# Mutating a nanobody against an Hsp90 activator homologue

The target is an Activator of Hsp90 ATPase homologue 1/2-like C-terminal domain-containing protein from Eubacteriales, possibly one domain of a longer chain.

Target sequence: MKTCVVTATYGCAPNKVWLYMTNPTLNSWNPTVASAEVDLEGMHIVEKNKDGTTTDIHFDKLDKPRRISCTFTRGKIRGAFTAILLGSADSTSLECTLDVEGLGLFAKPQKKLEEYLETLRKVLGD

Starting nanobody (VHH): QVQLQESGGGLVQAGGSLRLSCAASGSNISDAPVGWYRQAPGKQREFVAISYGDVLEYAGSVKGRFTISRDNAKNTVYLQMNSLEPEDTAVYYCNVNIRLRLYWGQGTQVTVSA

The two are predicted to dock like this:
């Protein structure tokens, strides 16, 4: 198991950051995701990625807009992700914790998380 | 059970205005993301606007012309559509996301003639 902690600051309110991170109907912001579906039982999102893989995401805590907590699987990769959002109308401080297993020898999970957060920055117009 | 009922669609000439309503029953939607989507004949459903707390987001094609708003006392979300163009012709749907479960309305037809 590898654990990564990455922080970011965005020039928008926590509600906006939270919405883009959790709402499956805003599927155009993440360039790796082709579509997303919600299981009718709720708290579960299936992302179909452009490279043909799928990511199953199960949310275990949603404390809007302050906290996201989920587990995920993507092939042999599995893990847990927690995001804590703090801020005001004009800024959000985001702290992400990623615990992951099943990575290859040359995988760089912290770099991938940093890239995800930078992609999110561009979508938020920061 | 959660139910959404869209209303306010119709036929309008280009340049005109319409106000769509999405009335919810079975759950309070004031703290939930509520969005408007549309589907033109032969096309996939596309995003129009979404409201969540203090966040309002619009598709680029409608920004400046459409405004989403809420009346929480009536458990209702509105879409004010101004400066309508023939390309806005579609069935308009609302949805609500309650704890990551999506509920959709049946849609209301908007037709914009030249």
């Amino acid at each position: 198991m590898k654990t990564c902690v990455v922080t970011a600051t965005y020039g928008c309110a926590p509600n906006k950051v939270w919405l883009y991170m959790t709402n499956p109907t805003l599927n155009s912001w993440n360039p790796t995701v082709a579509s997303a579906e919600v299981d009718l039982e709720g708290m579960h999102i299936v992302e179909k990625n452009k490279d043909g893989t799928t990511t199953d995401i199960h949310f275990d805590k949603l404390d809007k807009p302050r906290r996201i907590s989920c587990t995920f699987t993507r092939g042999k990769i599995r893990g847990a992700f927690t995001a804590i959002l703090l801020g005001s109308a004009d800024s959000t401080s985001l702290e992400c914790t990623l615990d992951v297993e099943g990575l290859g020898l040359f995988a760089k999970p912290q770099k991938k998380l940093e890239e995800y957060l930078e992609t999110l920055r561009k979508v938020l117009g920061d | 059970q959660v139910q959404l009922q869209e209303s306010g669609g119709g036929l309008v000439q280009a340049g005109g205005s319409l106000r769509l309503s999405c009335a919810a029953s079975g759950s309070n939607i004031s703290d939930a993301p509520v969005g408007w989507y549309r589907q033109a004949p032969g096309k996939q459903r596309e995003f129009v606007a979404i409201s969540y707390g203090d966040v309002l987001e619009y598709a680029g094609s409608v920004k400046g012309r459409f405004t989403i708003s809420r009346d929480n006392a009536k458990n209702t979300v509105y879409l004010q559509m101004n400066s309508l163009e023939p390309e806005d012709t579609a069935v308009y749907y609302c949805n609500v996301n309650i704890r990551l479960r999506l509920y959709w309305g049946q849609g209301t037809q908007v037709t914009v003639s030249a």

The site on the target includes a helical face (N15, K16, W18, L19, Y20, T22) and the loop after it (N23 to L26). Nearby lie the loop from D39 to M43, the strand residues V38, I45, F59 and L62, and the loop residue K64. The nanobody approaches with its three complementarity-determining regions (CDRs) and part of its framework.

All structures and outcomes here are model predictions, not experimental results. Residues are numbered sequentially along each chain, without an antibody numbering scheme. Mutations are always in the binder, and each variant is compared with the template, the best design up to that point.

## Y52F, D54E and N97F

If Y52F, D54E and N97F are made, binding to the target is likely to be comparable. In CDR2, F52 keeps the tyrosine's packing against target N15, W18, L19 and K64 and adds a backbone hydrogen bond to N15. E54 hydrogen-bonds to target N15 as the shorter aspartate does.

In CDR3, N97 only grazes the target, whereas F97 lies against its W18, M43 and L62. The contacts do not explain why this extra packing brings no net gain. The starting design remains the template.

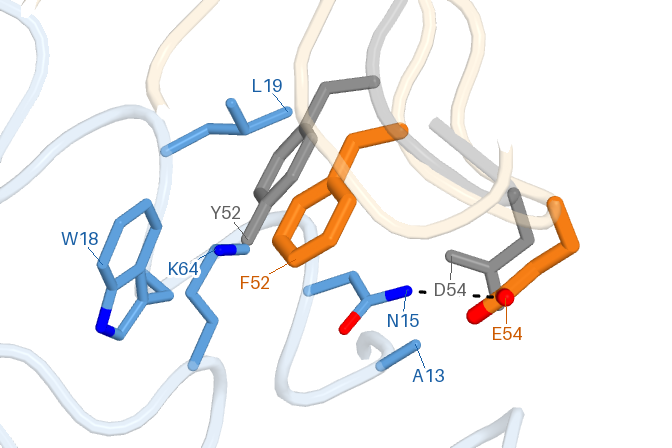
Y52F and D54E near target N15, W18, L19 and K64, with old side chains in gray, new ones in orange and target residues in blue. The close-ups each come from a single predicted structure, whose polar contacts are dashed; only those that persist from model to model count as bonds in the text.

## G53Y and R101V

In the presence of G53Y and R101V, predicted binding appears unaffected. Y53 in CDR2 rests on target N15, which the glycine hardly reaches, but binder Y52 loses touch with target K64. In CDR3, R101 lies along target L40 and hydrogen-bonds to its backbone. Valine has no side-chain donor and meets target G42 instead. Gains and losses may cancel, and the template stays.

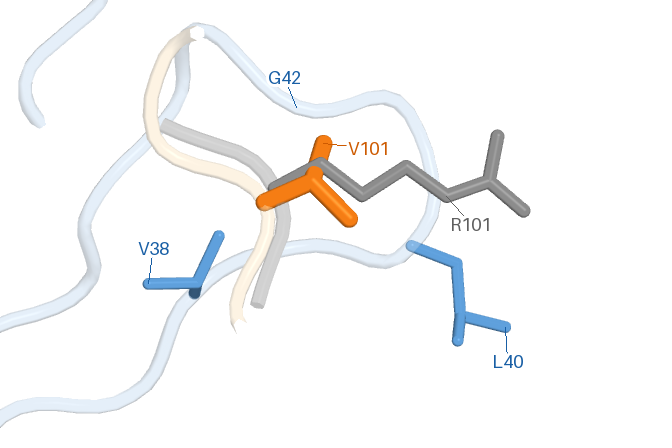
R101V beside target V38, L40 and G42.

## Y52R, L100P and R101K

Given Y52R, L100P and R101K, the model would expect diminished binding. It cannot place this variant with confidence, so only the old contacts guide us. Y52 covers target W18 and L19, while L100 in CDR3 sits among target M43, F59 and L62. Arginine brings charge to the first greasy patch, and proline constrains the backbone at the second. Lysine may also fail to copy R101's hydrogen bond. None of the three is kept.

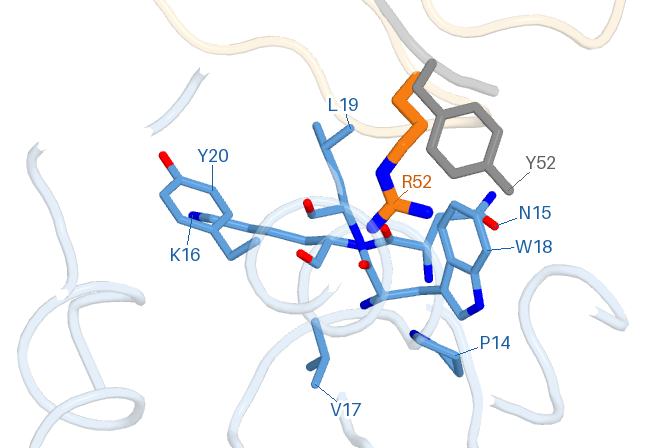
Y52R, with the variant laid onto the earlier design's pose, near target N15, W18 and L19.

## R99F and R101I

Introducing R99F and R101I into the binder lowers its predicted affinity, again without a reliable pose. R99 in CDR3 only brushes target G42 and M43, so it has little contact to lose. Isoleucine cannot make R101's hydrogen bond to target L40, but neither can valine, which is tolerated alongside G53Y. That bond alone is therefore an unlikely explanation. The template is unchanged.

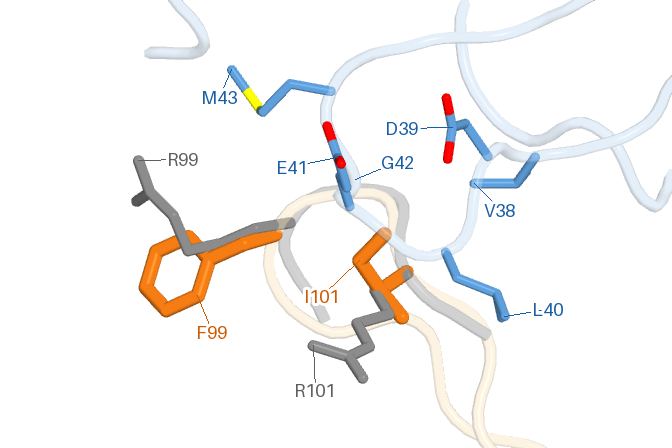
R101I and R99F, with the variant laid onto the earlier design's pose, beside target V38 to M43.

## A32P and Y52F

Once A32P and Y52F are in the sequence, affinity is predicted to be higher. P32 in CDR1 grazes target K64 as alanine does, and F52 meets the same four target residues as tyrosine, so the contacts do not explain the gain. Proline may stiffen the loop, or a ring without a hydroxyl may better suit target W18 and L19. This variant becomes the template.

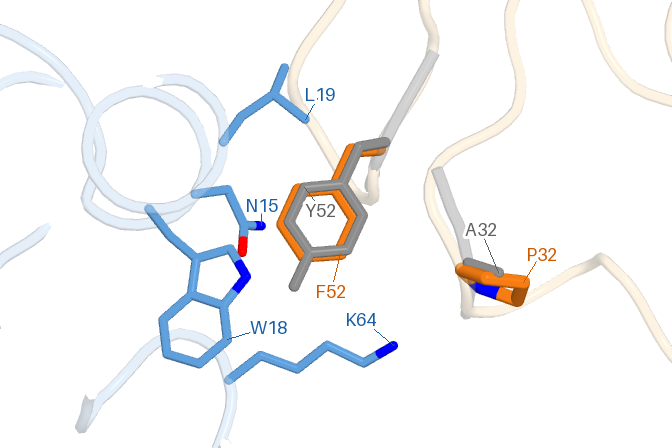
Y52F and A32P with target N15, W18, L19 and K64.

## F52S and L100R

Here is the model's call for F52S and L100R: binding is sharply down. No dependable pose emerges. Serine removes the ring that covers target W18 and L19, and arginine puts a charge where leucine nestles among target M43, I45, F59 and L62. Disrupting both hydrophobic patches is a plausible cause, and both mutations are dropped.

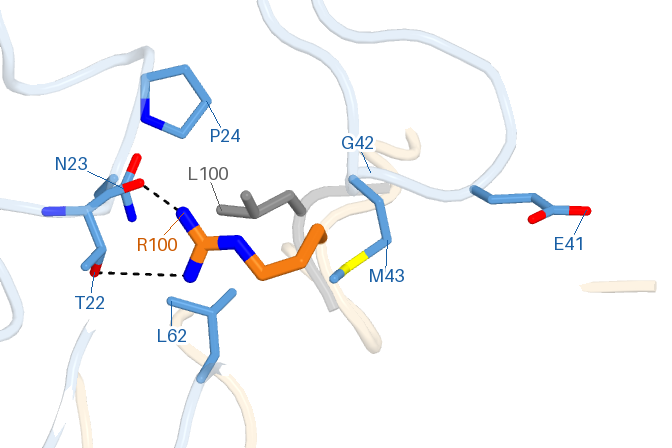
L100R with target residues including T22, M43 and L62.

## G53D and N95L

If G53D and N95L are made, predicted binding is poorer. Both replace residues that scarcely meet the target. D53 forms a salt bridge with target K64 and a hydrogen bond to N15, and L95 in CDR3 leans on target T25. However, binder D54 loses its own bond to N15, perhaps because the adjacent aspartates compete. New contacts need not add up to a better design, and the template stays.

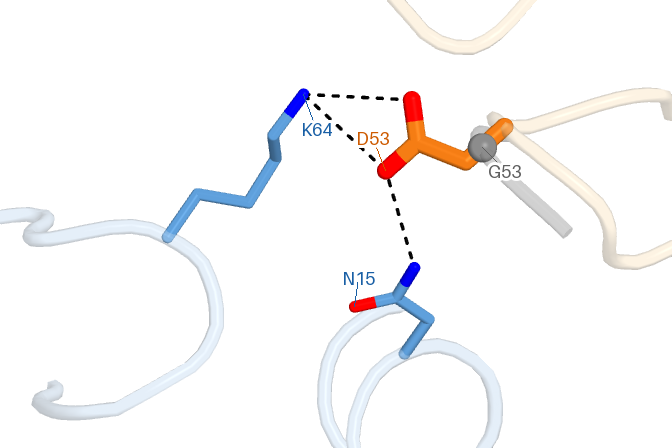
G53D with target N15 and K64.

## P32Y, R99E and L100I

In the presence of P32Y, R99E and L100I, predicted binding appears greatly enhanced. Y32 packs against target K64, where proline makes only glancing contact; an aromatic ring is a good partner for lysine's long carbon chain. E99 retains the backbone-to-backbone hydrogen bond that R99 makes with target M43 in this template, and also packs against that residue. I100 keeps leucine's four hydrophobic partners and reaches target T22.

Each position gains some packing, so the credit cannot be assigned to one. All three enter the new template.

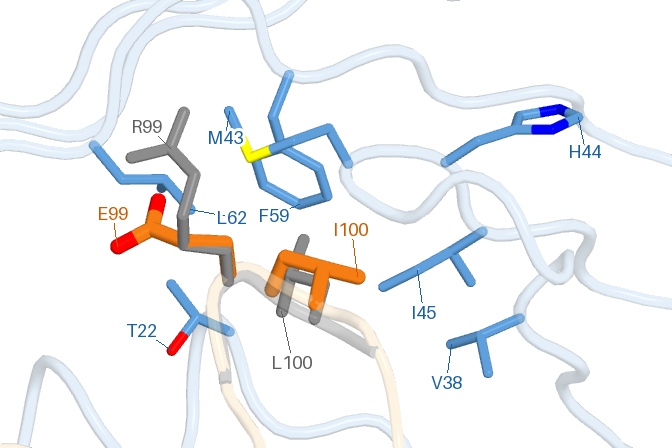
L100I and R99E with target T22, M43, I45, F59 and L62.

## F52Y and E99R

Given F52Y and E99R, the model would expect weaker binding. Both restore starting residues. Y52 has the same target partners as F52, but R99 gives up glutamate's packing and backbone bond with target M43. The visible loss is thus at position 99, although the returning hydroxyl at 52 may also cost something. The template keeps F52 and E99.

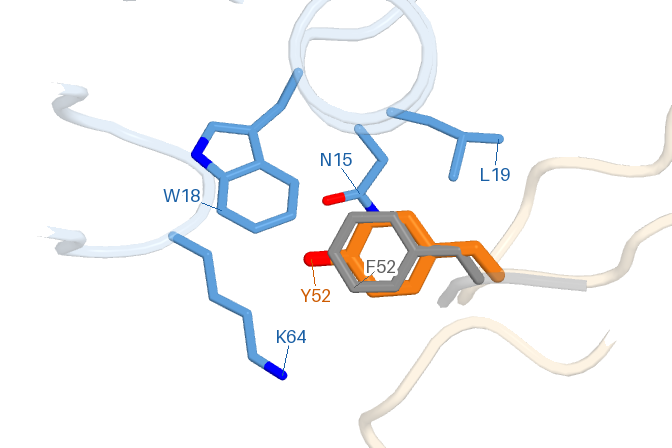
F52Y with target N15, W18, L19 and K64.

## D54E and L102Q

Introducing D54E and L102Q lowers the computed affinity. This time E54 fails to hold the hydrogen bond to target N15. In CDR3, L102 touches target P24, T25 and V38, while the polar glutamine retains only V38. Binder E99 also lets go of target M43, and I100 of target T22, suggesting that L102 helps seat the whole loop. Neither mutation is carried forward.

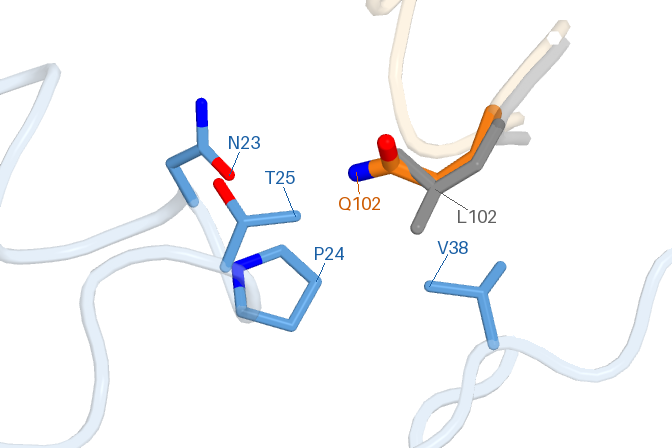
L102Q with target N23, P24, T25 and V38.

## N28D and N97F

Once N28D and N97F are in the sequence, affinity is expected to be higher. Position 28 in CDR1 has no lasting target contact with either residue. F97 replaces asparagine's faint contacts with packing against target W18, T22, N23 and P24, where the helix runs into the loop.

The ring is the likelier contributor, though an indirect effect of D28 cannot be excluded. Recall that N97F brings no net gain in the starting design, with different companion mutations and a mostly different set of partners. This variant becomes the template.

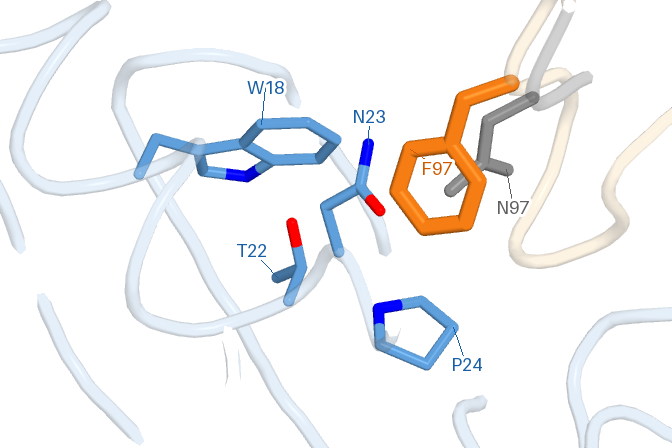
N97F with target W18, T22, N23 and P24.

## Y32E and F52S

Here is the prediction for Y32E and F52S: binding is down. E32 trades packing on target K64 for a salt bridge. S52 hydrogen-bonds to target N15 but leaves W18 and L19 without the ring's cover. Binder D54 loses its bond to N15, and E99 its packing on target M43. Polar contacts, which must compete with water, seem a poor exchange for two aromatic surfaces. The template stays.

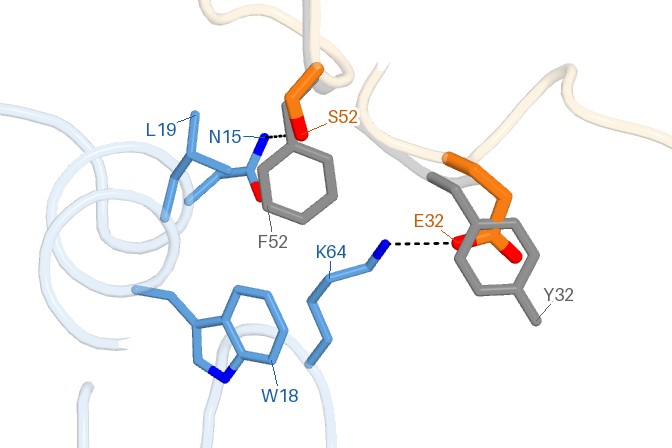
F52S and Y32E with target N15, W18, L19 and K64.

## F52Y, F97Y and E99D

If F52Y, F97Y and E99D are made, binding is predicted to be much poorer. Y52 again keeps the same partners. Y97 gains a hydrogen bond to the backbone of target T22 but comes away from W18. The shorter D99 loses both the packing and the backbone bond with target M43, and binder D54 releases target N15. Three conservative mutations can evidently disturb a close fit together. None is kept.

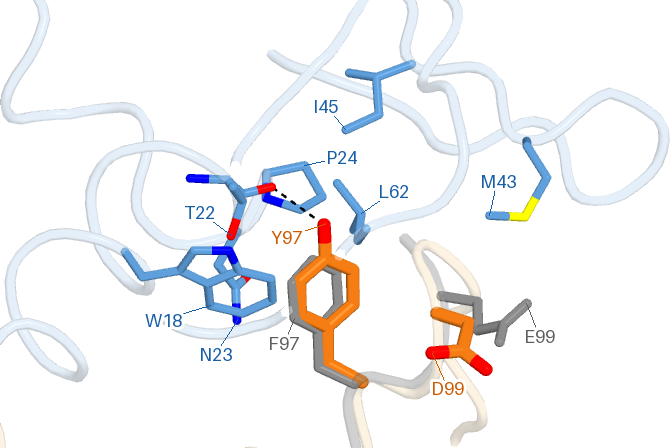
F97Y and E99D with target W18, T22, N23, P24 and M43.

## F52G, D54Y and I100L

In the presence of F52G, D54Y and I100L, predicted binding appears greatly diminished, and the model settles on no convincing pose. Glycine removes the ring over target W18 and L19, while tyrosine replaces the small carboxylate that bonds to target N15. Leucine fits position 100 in earlier templates, so the CDR2 mutations are the stronger suspects. The template is retained.

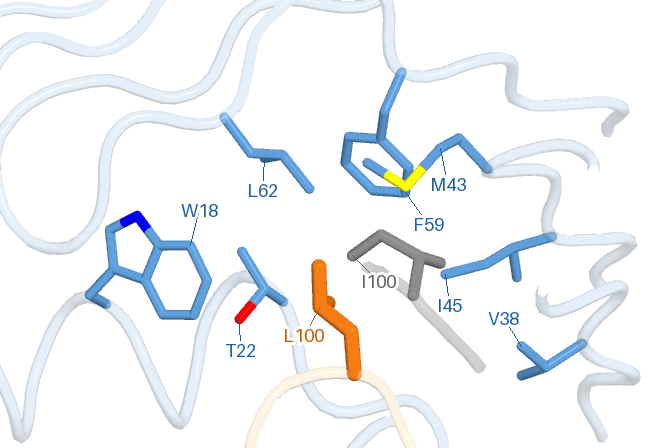
I100L with target residues including M43, I45, F59 and L62.

## D31E, V55I and E57L

Given D31E, V55I and E57L, the model would expect far weaker binding. In CDR1, E31 makes a backbone hydrogen bond to target K64, which D31 only skims in this template. In CDR2, I55 preserves valine's packing on target N15 and K16. L57 touches target L19 and Y20 but cannot reproduce glutamate's salt bridge to K16 or hydrogen bond to Y20.

Losing that polar pair is the most evident cost, though the bonds from binder D54 to target N15 and from E99 to target M43 also disappear. The variant is set aside.

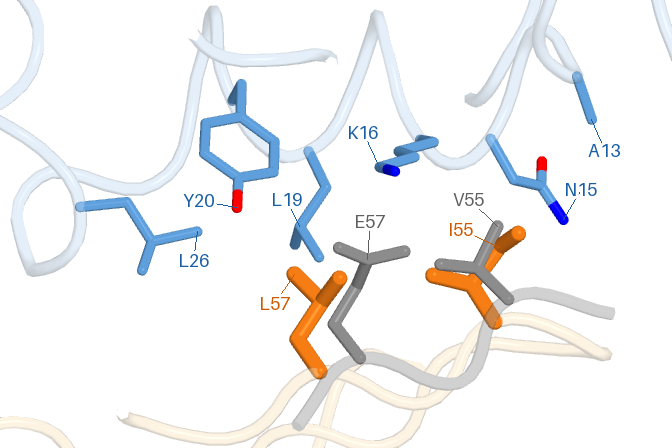
E57L and V55I with target N15, K16, L19 and Y20.

## F97L and I100G

Introducing F97L and I100G sharply lowers the predicted affinity. L97 merely brushes target N23, where the ring spans W18 to P24. G100 makes a backbone hydrogen bond with target M43 but has no side chain to fill the space among M43, I45, F59 and L62. Binder E99 loses its hold on M43, and R101 its bond to target L40. CDR3 probably needs bulk at one or both positions to stay seated, and the template stands.

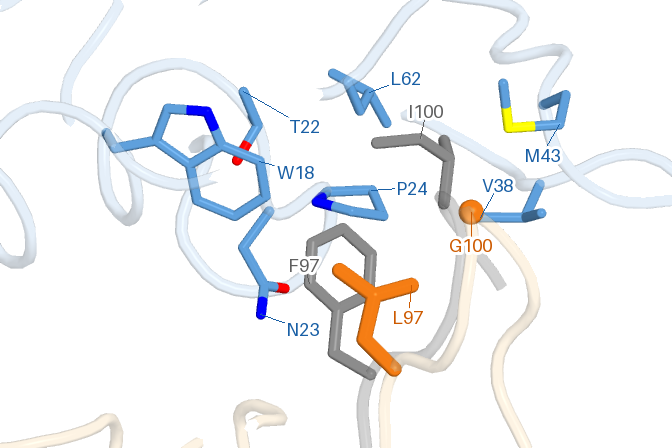
I100G and F97L with target W18, T22, N23, P24, M43 and L62.

## What this target wants from a binder

The best design is the template made with N28D and N97F. Relative to the start it carries N28D, A32Y, Y52F, N97F, R99E and L100I. It is predicted to bind far better, with moderate confidence in the modelled interface.

Final sequence: QVQLQESGGGLVQAGGSLRLSCAASGSDISDYPVGWYRQAPGKQREFVAISFGDVLEYAGSVKGRFTISRDNAKNTVYLQMNSLEPEDTAVYYCNVFIEIRLYWGQGTQVTVSA

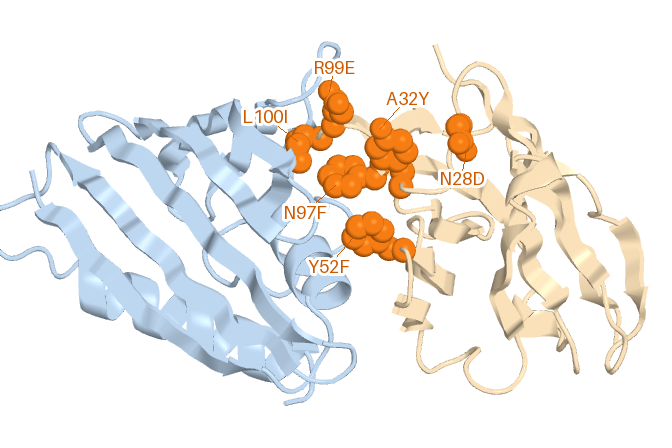
The final complex, with the target in pale blue, the binder in pale orange and side chains that differ from the start as orange spheres.

The predictions favor hydrophobic cover at three places: binder F52 over target W18 and L19, F97 against target W18 and T22 to P24, and a branched aliphatic residue such as I100 among target M43, I45, F59 and L62. Around these, they favor binder Y32 on target K64 and L102 on target T25. Binder P33, Y37, F47 and I50, never varied, complete the packing on target L19, T25 and L26.

The favored polar contacts are binder E57 with target K16 and Y20, D54 with target N15, and E99 along target M43 with its backbone bond intact. Binder R101 bonds to target L40 but may be more replaceable.

Most of these preferences are inferred from grouped mutations. With that caution, the predictions argue against small or charged residues at binder positions 52 and 100, against stripping the charge from position 57, and against adding polar contacts at the expense of existing packing or a neighbor's hydrogen bond.